The target was an IclR-type helix-turn-helix domain protein from Alphaproteobacteria, and the binder was a 79-residue helical miniprotein.

Target sequence: MTDLLKTDPEHQKNNNHIPDWQNHVLAILASLAASRQTITYADLADLAALPSPHRIHKLADYLEQLIAEDITASRPVRAAVVISKRDHGLPADGFFDCCSGHGLIPDAGESRQALHARLLTAIYQLSSSD

Starting binder: NETLEEFLERIKGLGEAYIKLLRIRHMIMRAKESGSFDREAREEIREHAEGVAELLRARGEDEAAREFLRIFRREMRAA

Co-folded model of the target and the binder:
């Protein structure tokens, strides 16, 4: 009775699958960083073919996962290229709240706008291909 | 016979060309969902497809440009 764990095929498939839209989000962010561009949340969801329902919520959850991964690994924040039309070209409040929750906060006297510009510079310099 | 998703995975490192191809995929998906695939819509999508092919050729990716156009024509027929 030493073989107590039996993995069925359905369980193995679930453990090894990354959704196609998440793979596209990663590649889109990398491409935009390399070309020094930004994208809105809605447009990113469209390009990645993010599935309904709750598309923007699903996207935001995944972007927060990426923020956590990047900050924890001391890497430039890939999600910095995603911006809100409503917020005049800044990321939504959730971006800054998530960064703050992982210890990435503005320097003394630094506005959110200045922090965002610094984060963009970092990801653009890492991805320089121009 | 390479699928669109397999091709997208293969060119995902090509930056602007990859983004433009994703835009084309979105345009085709919208046409399928809406059923509005008239001559003007097809011409617009085709113009974007030629832009992707030009970007690929400019990067020295002539084989990829030919394969993209083959896949694109197949997708346009299926729409």
């Amino acid at each position: 009775m030493t073989d107590l764990l039996k993995t069925d095929p359905e369980h193995q498939k679930n453990n090894n699958h990354i959704p196609d839209w998440q793979n596209h989000v990663l590649a889109i962010l990398a491409s935009l960083a390399a070309s020094r561009q930004t994208i809105t949340y809605a447009d990113l969801a469209d390009l990645a073919a993010l599935p309904s329902p709750h598309r923007i919520h699903k996207l935001a959850d995944y972007l927060e996962q990426l923020i956590a991964e990047d900050i924890t690994a001391s890497r430039p924040v890939r999600a910095a290229v995603v911006i809100s039309k409503r917020d005049h070209g800044l990321p939504a409040d959730g971006f800054f709240d998530c960064c703050s929750g992982h210890g990435l906060i503005p320097d003394a006297g630094e506005s959110r706008q200045a922090l965002h510009a610094r984060l963009l510079t970092a990801i653009y310099q890492l991805s320089s291909s121009d | 016979n390479e699928t669109l998703e397999e091709f997208l995975e293969r060119i995902k490192g090509l930056g602007e060309a990859y983004i433009k191809l994703l835009r084309i995929r979105h345009m085709i998906m919208r046409a399928k969902e809406s059923g509005s695939f008239d001559r003007e819509a097809r011409e617009e999508i085709r113009e974007h497809a030629e832009g992707v092919a030009e970007l690929l050729r400019a990067r020295g990716e002539d084989e990829a440009a030919r394969e993209f156009l083959r896949i694109f024509r197949r997708e346009m027929r299926a729409a």

The site on the target comprised Asn23, His24, Ala27, Ile28, Ser31, Asp46 and Leu47, all in helices, and Ala49 in a loop. The binder faced it with its first two helices and the loop between them. Every structure and outcome here came from a prediction model, and no binding was measured.

## Variant 1: positions 5 and 8

We began in the binder's first helix, with Glu5 to Leu and Leu8 to Ala. Glu5 had hydrogen-bonded to target His24 while sitting near the like-charged Asp20, and Leu8 had rested against His24.

The variant ranked better than the start and became the current lead. Leu5 packed against target His24 and Ala49, while Ala8 only grazed His24. Binder Glu9 now bonded to His24, itself close to Asp20; Leu22 left His24, and Arg25 lost a bond to the target's Leu47 backbone. The new nonpolar contact may have helped, but neither mutation could be credited alone.

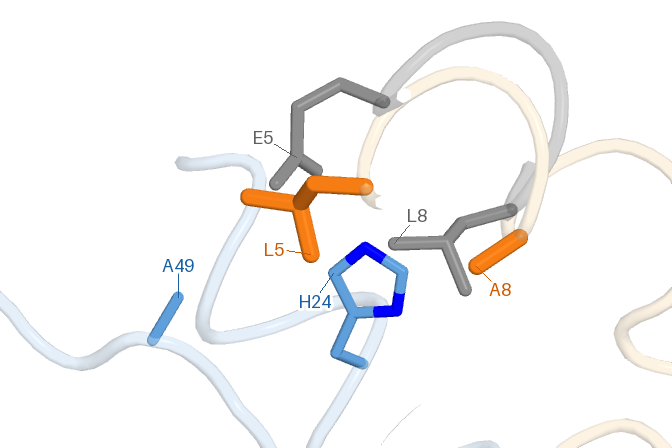
Glu5 to Leu and Leu8 to Ala by target His24 and Ala49, with old side chains gray, new ones orange and target residues blue. Here and below, any dashes link polar atoms that lie close in one sampled model; the text counts only contacts that most of the models share.

## Variant 2: position 8

Next came Ala8 to Gln, where the binder's alanine just brushed target His24.

This came out far behind the current lead in the prediction, and the model could not place the binder with confidence. A longer, polar side chain may have fitted poorly beside the new Leu5.

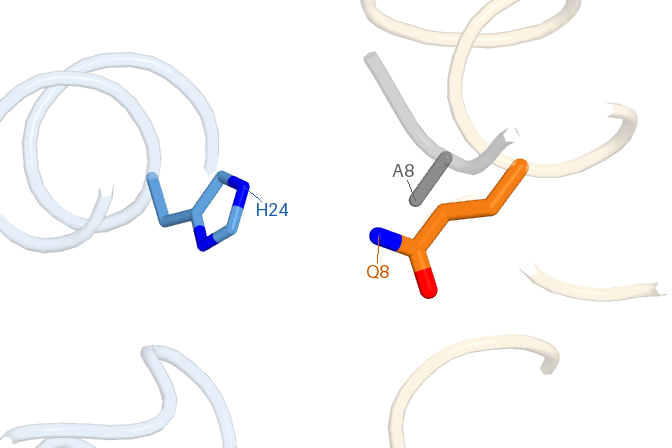
Ala8 to Gln near target His24.

## Variant 3: position 8

The same binder residue, at the edge of target His24, was changed from Ala8 to Val.

By the model, binding became much less likely, with no reliable pose. Valine's branching suits helices poorly and might have crowded its neighbors. Leucine had fitted here in the starting design, so any shortage of room probably depended on the surrounding residues.

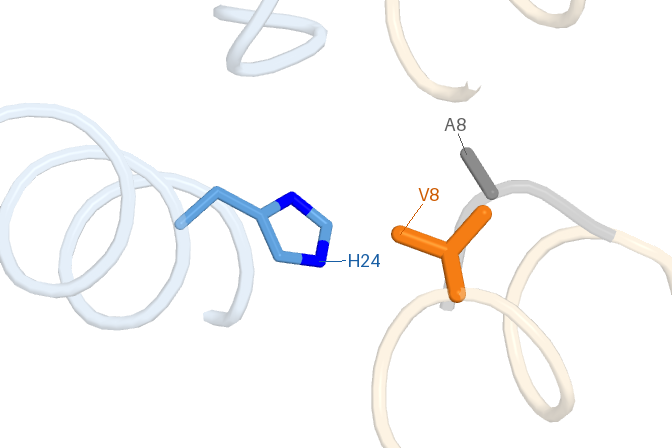
Ala8 to Val near target His24.

## Variant 4: positions 9 and 23

Here the binder took Glu9 to His and Arg23 to Ile. Glu9 had bonded to and leaned on target His24, close to Asp20, and Arg23 had lain against Leu47.

The pair ranked far worse and gave no dependable pose. Isoleucine might not reach as far as arginine's flexible chain, but either mutation could have been responsible.

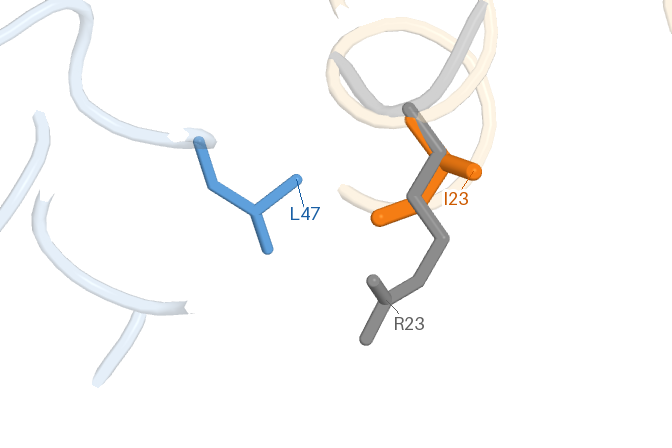
Arg23 to Ile near target Leu47, overlaid on the earlier pose.

## Variant 5: positions 5 and 12

This variant combined Leu5 to Gln with Lys12 to His. Leu5 had contacted target His24 and Ala49, and Lys12, in the binder's loop, had touched Asn23 and Ala27.

It fell well behind in the prediction. Gln5 packed on His24 and bonded to it but missed Ala49, and the His12 backbone bonded to target Ser31. Meanwhile, binder Tyr18 lost its hold on His24. The new hydrogen bonds apparently did not make up for the lost contacts.

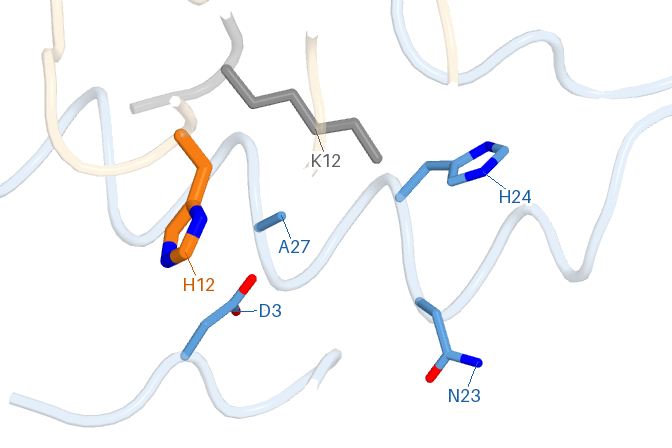
Lys12 to His with target Asn23, His24 and Ala27.

## Variant 6: positions 18 and 25

In the binder's second helix came Tyr18 to Met and Arg25 to Trp. Tyr18 had hydrogen-bonded to target His24 and nestled against His24, Ala27 and Ile28. Arg25 had only skimmed Asp46 and Ala49.

The model judged this much less likely to bind and settled on no clear pose. Methionine lacks tyrosine's ring and hydroxyl, but its effect could not be separated from the tryptophan's.

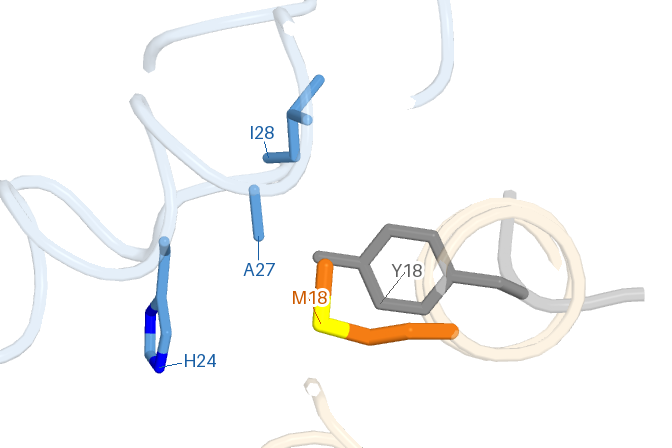
Tyr18 to Met with target His24, Ala27 and Ile28.

## Variant 7: position 25

Arg25 to Trp was then made alone, replacing the binder residue that lightly touched target Asp46 and Ala49.

It too ranked far worse, without a trustworthy pose, so tryptophan by itself was enough for a large drop. Such faint contacts did not explain that. Perhaps arginine's positive charge complemented the acidic Asp46, even without a close bond.

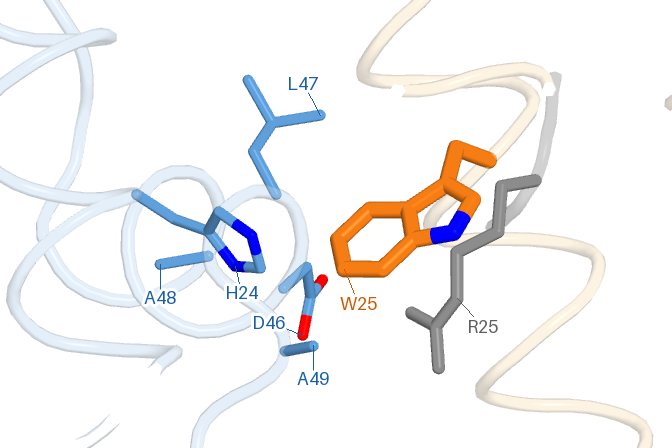
Arg25 to Trp near target His24, Asp46, Leu47 and Ala49.

## Variant 8: positions 9 and 22

The binder's next mutations were Glu9 to Asp and Leu22 to Asp. Glu9 had bonded to target His24 near Asp20, and Leu22 had sat against Ile28 and Leu47.

The prediction put this variant far behind and left its placement uncertain. A charge facing two hydrophobic side chains was a plausible cause, although aspartate also tends to weaken helices at either position.

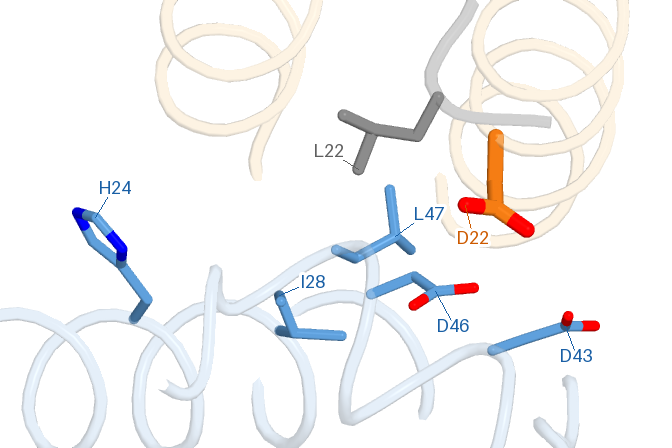
Leu22 to Asp near target Ile28, Asp46 and Leu47.

## Variant 9: positions 5 and 25

Leu5 to Val was paired with Arg25 to Tyr. The binder's leucine had bridged target His24 and Ala49, while its arginine had grazed Asp46 and Ala49.

Predicted binding was much less likely, and no convincing pose emerged. Valine has less reach than leucine and tyrosine lacks arginine's charge, so both may have contributed.

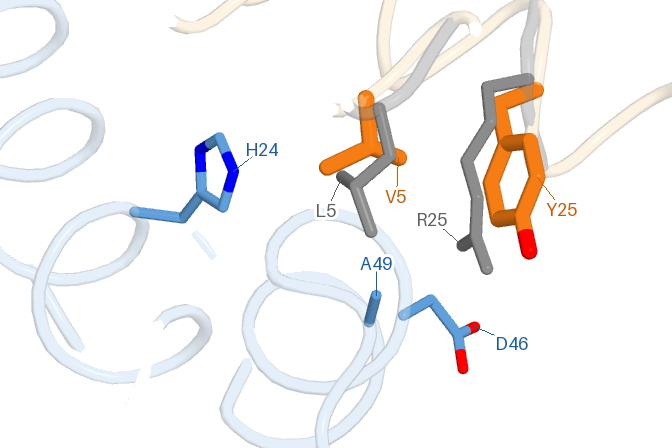
Leu5 to Val and Arg25 to Tyr near target His24, Asp46 and Ala49, overlaid on the earlier pose.

## Variant 10: position 5

Leu5 to Ala, on its own, shortened the binder side chain that lay against target His24 and Ala49.

The result ranked far worse. Ala5 kept no consistent contact with the target, and the binder shifted. Its Glu9 moved off His24 and away from Asp20, and Tyr18 lost its bond to His24. This suggested that leucine's reach helped hold the whole binder in position.

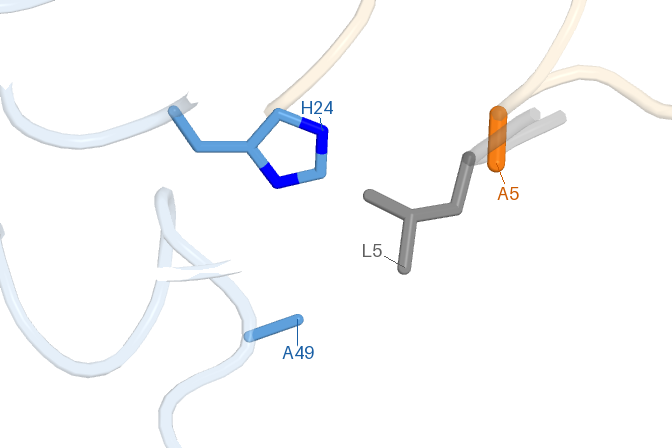
Leu5 to Ala with target His24 and Ala49.

## Variant 11: positions 5 and 18

Now the binder carried Leu5 to Asn and Tyr18 to Phe. Leu5 had touched target His24 and Ala49, and Tyr18 had bonded to His24 while covering it, Ala27 and Ile28.

This came out well behind in the prediction. Asn5 scarcely reached His24, and Phe18, lacking the hydroxyl, kept only Ala27 and Ile28. Binder Arg25 gained bonds to His24 and the Leu47 backbone, but Glu9 no longer packed on His24 and His26 lost its bond to Asp46. The looser grip around His24 probably mattered.

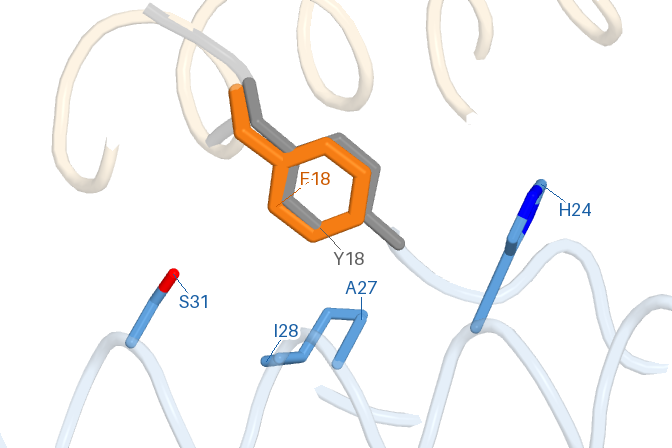
Tyr18 to Phe with target His24, Ala27 and Ile28.

## Variant 12: position 22

Leu22 to Glu changed only the binder residue resting on target Ile28 and Leu47.

By the model, this was far less likely to bind, and its pose was unresolved. Glutamate is comfortable in helices, so the likelier problem was a negative charge against a greasy patch, as aspartate had also presented.

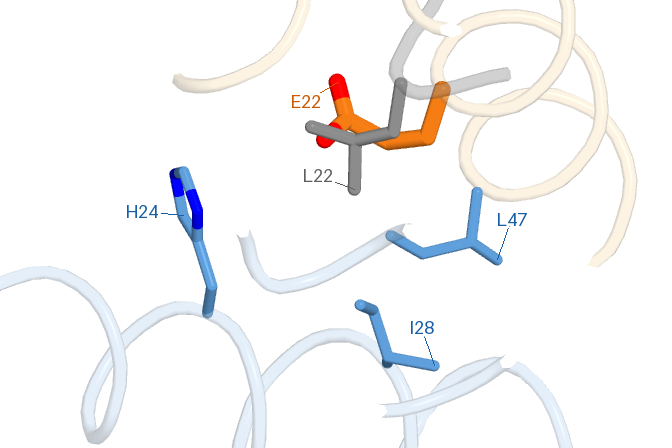
Leu22 to Glu with target Ile28 and Leu47.

## Variant 13: position 25

With Arg25 to Leu, we returned to the binder's light contact with target Asp46 and Ala49.

The ranking was much worse, and the model found no secure placement. Leucine is smaller than tryptophan and favors helices, so bulk alone seemed a poor explanation. Loss of the charged, hydrogen-bonding tip fitted all the replacements here.

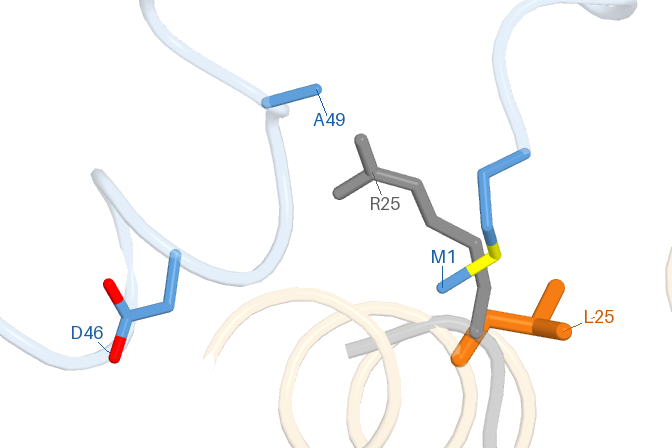
Arg25 to Leu near target Asp46 and Ala49.

## Variant 14: positions 15 and 18

Gly15 to Arg came together with Tyr18 to Trp. Gly15, in the binder's loop, had just reached target Ser31, and Tyr18 had lain across His24, Ala27 and Ile28, bonding to the histidine.

The variant finished far behind in the prediction, with no credible pose. Arginine may have strained a loop that needed glycine's flexibility, or tryptophan may have been a poor fit in tyrosine's place.

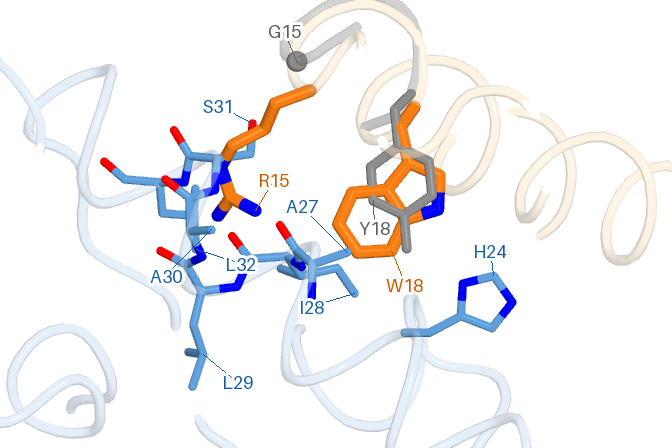
Gly15 to Arg and Tyr18 to Trp near target His24, Ala27, Ile28 and Ser31, overlaid on the earlier pose.

## Variant 15: position 9

Glu9 to Ala was made alone. The binder's glutamate had packed on and bonded to target His24, with its negative charge near Asp20.

This ranked better and became the current lead. Ala9 hardly touched His24, and the like-charge pairing was gone. Relief of that repulsion, perhaps helped by alanine's preference for helices, seemed to outweigh the lost hydrogen bond.

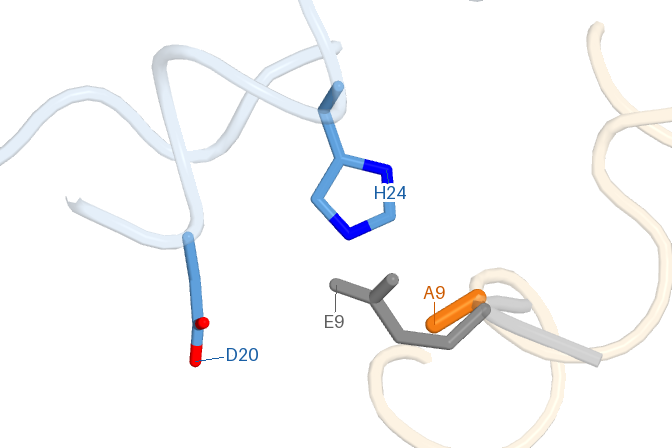
Glu9 to Ala with target Asp20 and His24.

## Variant 16: positions 9 and 25

The new lead received Ala9 to Glu and Arg25 to Ile. Binder Ala9 had brushed target His24, and Arg25 by now hydrogen-bonded to the backbone of Asp46.

The model rated this much less likely to bind and could not position it reliably. Glu9 had allowed a pose in variant 1, which differed only at position 25, so losing arginine was probably the larger problem.

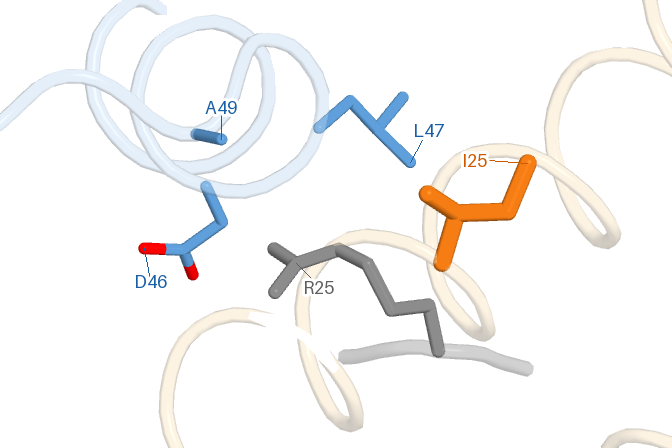
Arg25 to Ile near target Asp46, Leu47 and Ala49.

## The resulting design

The best design was variant 15, carrying Glu5 to Leu, Leu8 to Ala and Glu9 to Ala. It ranked far better than the start, and its interface was predicted with confidence.

Final binder: NETLLEFAARIKGLGEAYIKLLRIRHMIMRAKESGSFDREAREEIREHAEGVAELLRARGEDEAAREFLRIFRREMRAA

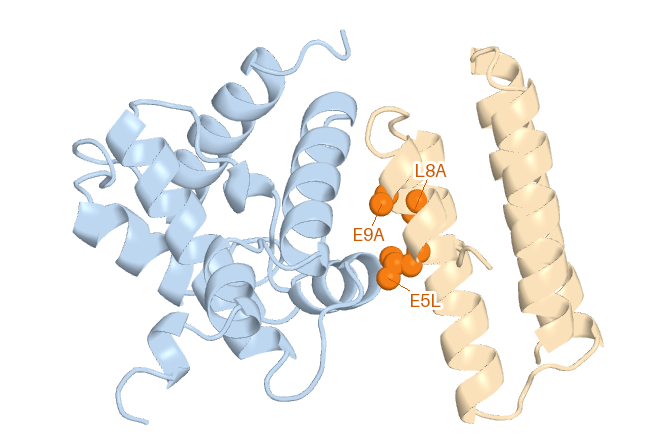
The final complex, with the target pale blue, the binder pale orange and side chains changed from the start as orange spheres.

So what did this target want? In the binder's first helix, the predictions favored leucine at position 5, long and nonpolar enough to span target His24 and Ala49. Beside it they favored small alanines at 8 and 9, with no acid facing target Asp20.

In the second helix, they favored a hydrophobic Leu22 against target Ile28 and Leu47, and a positive, hydrogen-bonding Arg25 by Asp46. Binder Tyr18 offered a ring for target Ala27 and Ile28 and a hydroxyl for His24, though it was never mutated alone. The remaining contacts, none tested in isolation, placed binder Lys12 on target Ala27, Ile19 on Ile28 and Ser31, Arg23 on Leu47, and His26 in a hydrogen bond with Asp46.

The predictions disfavored shortening binder Leu5, enlarging Ala8 beside it, putting an acid at position 22, and exchanging Arg25 for an aromatic or aliphatic residue.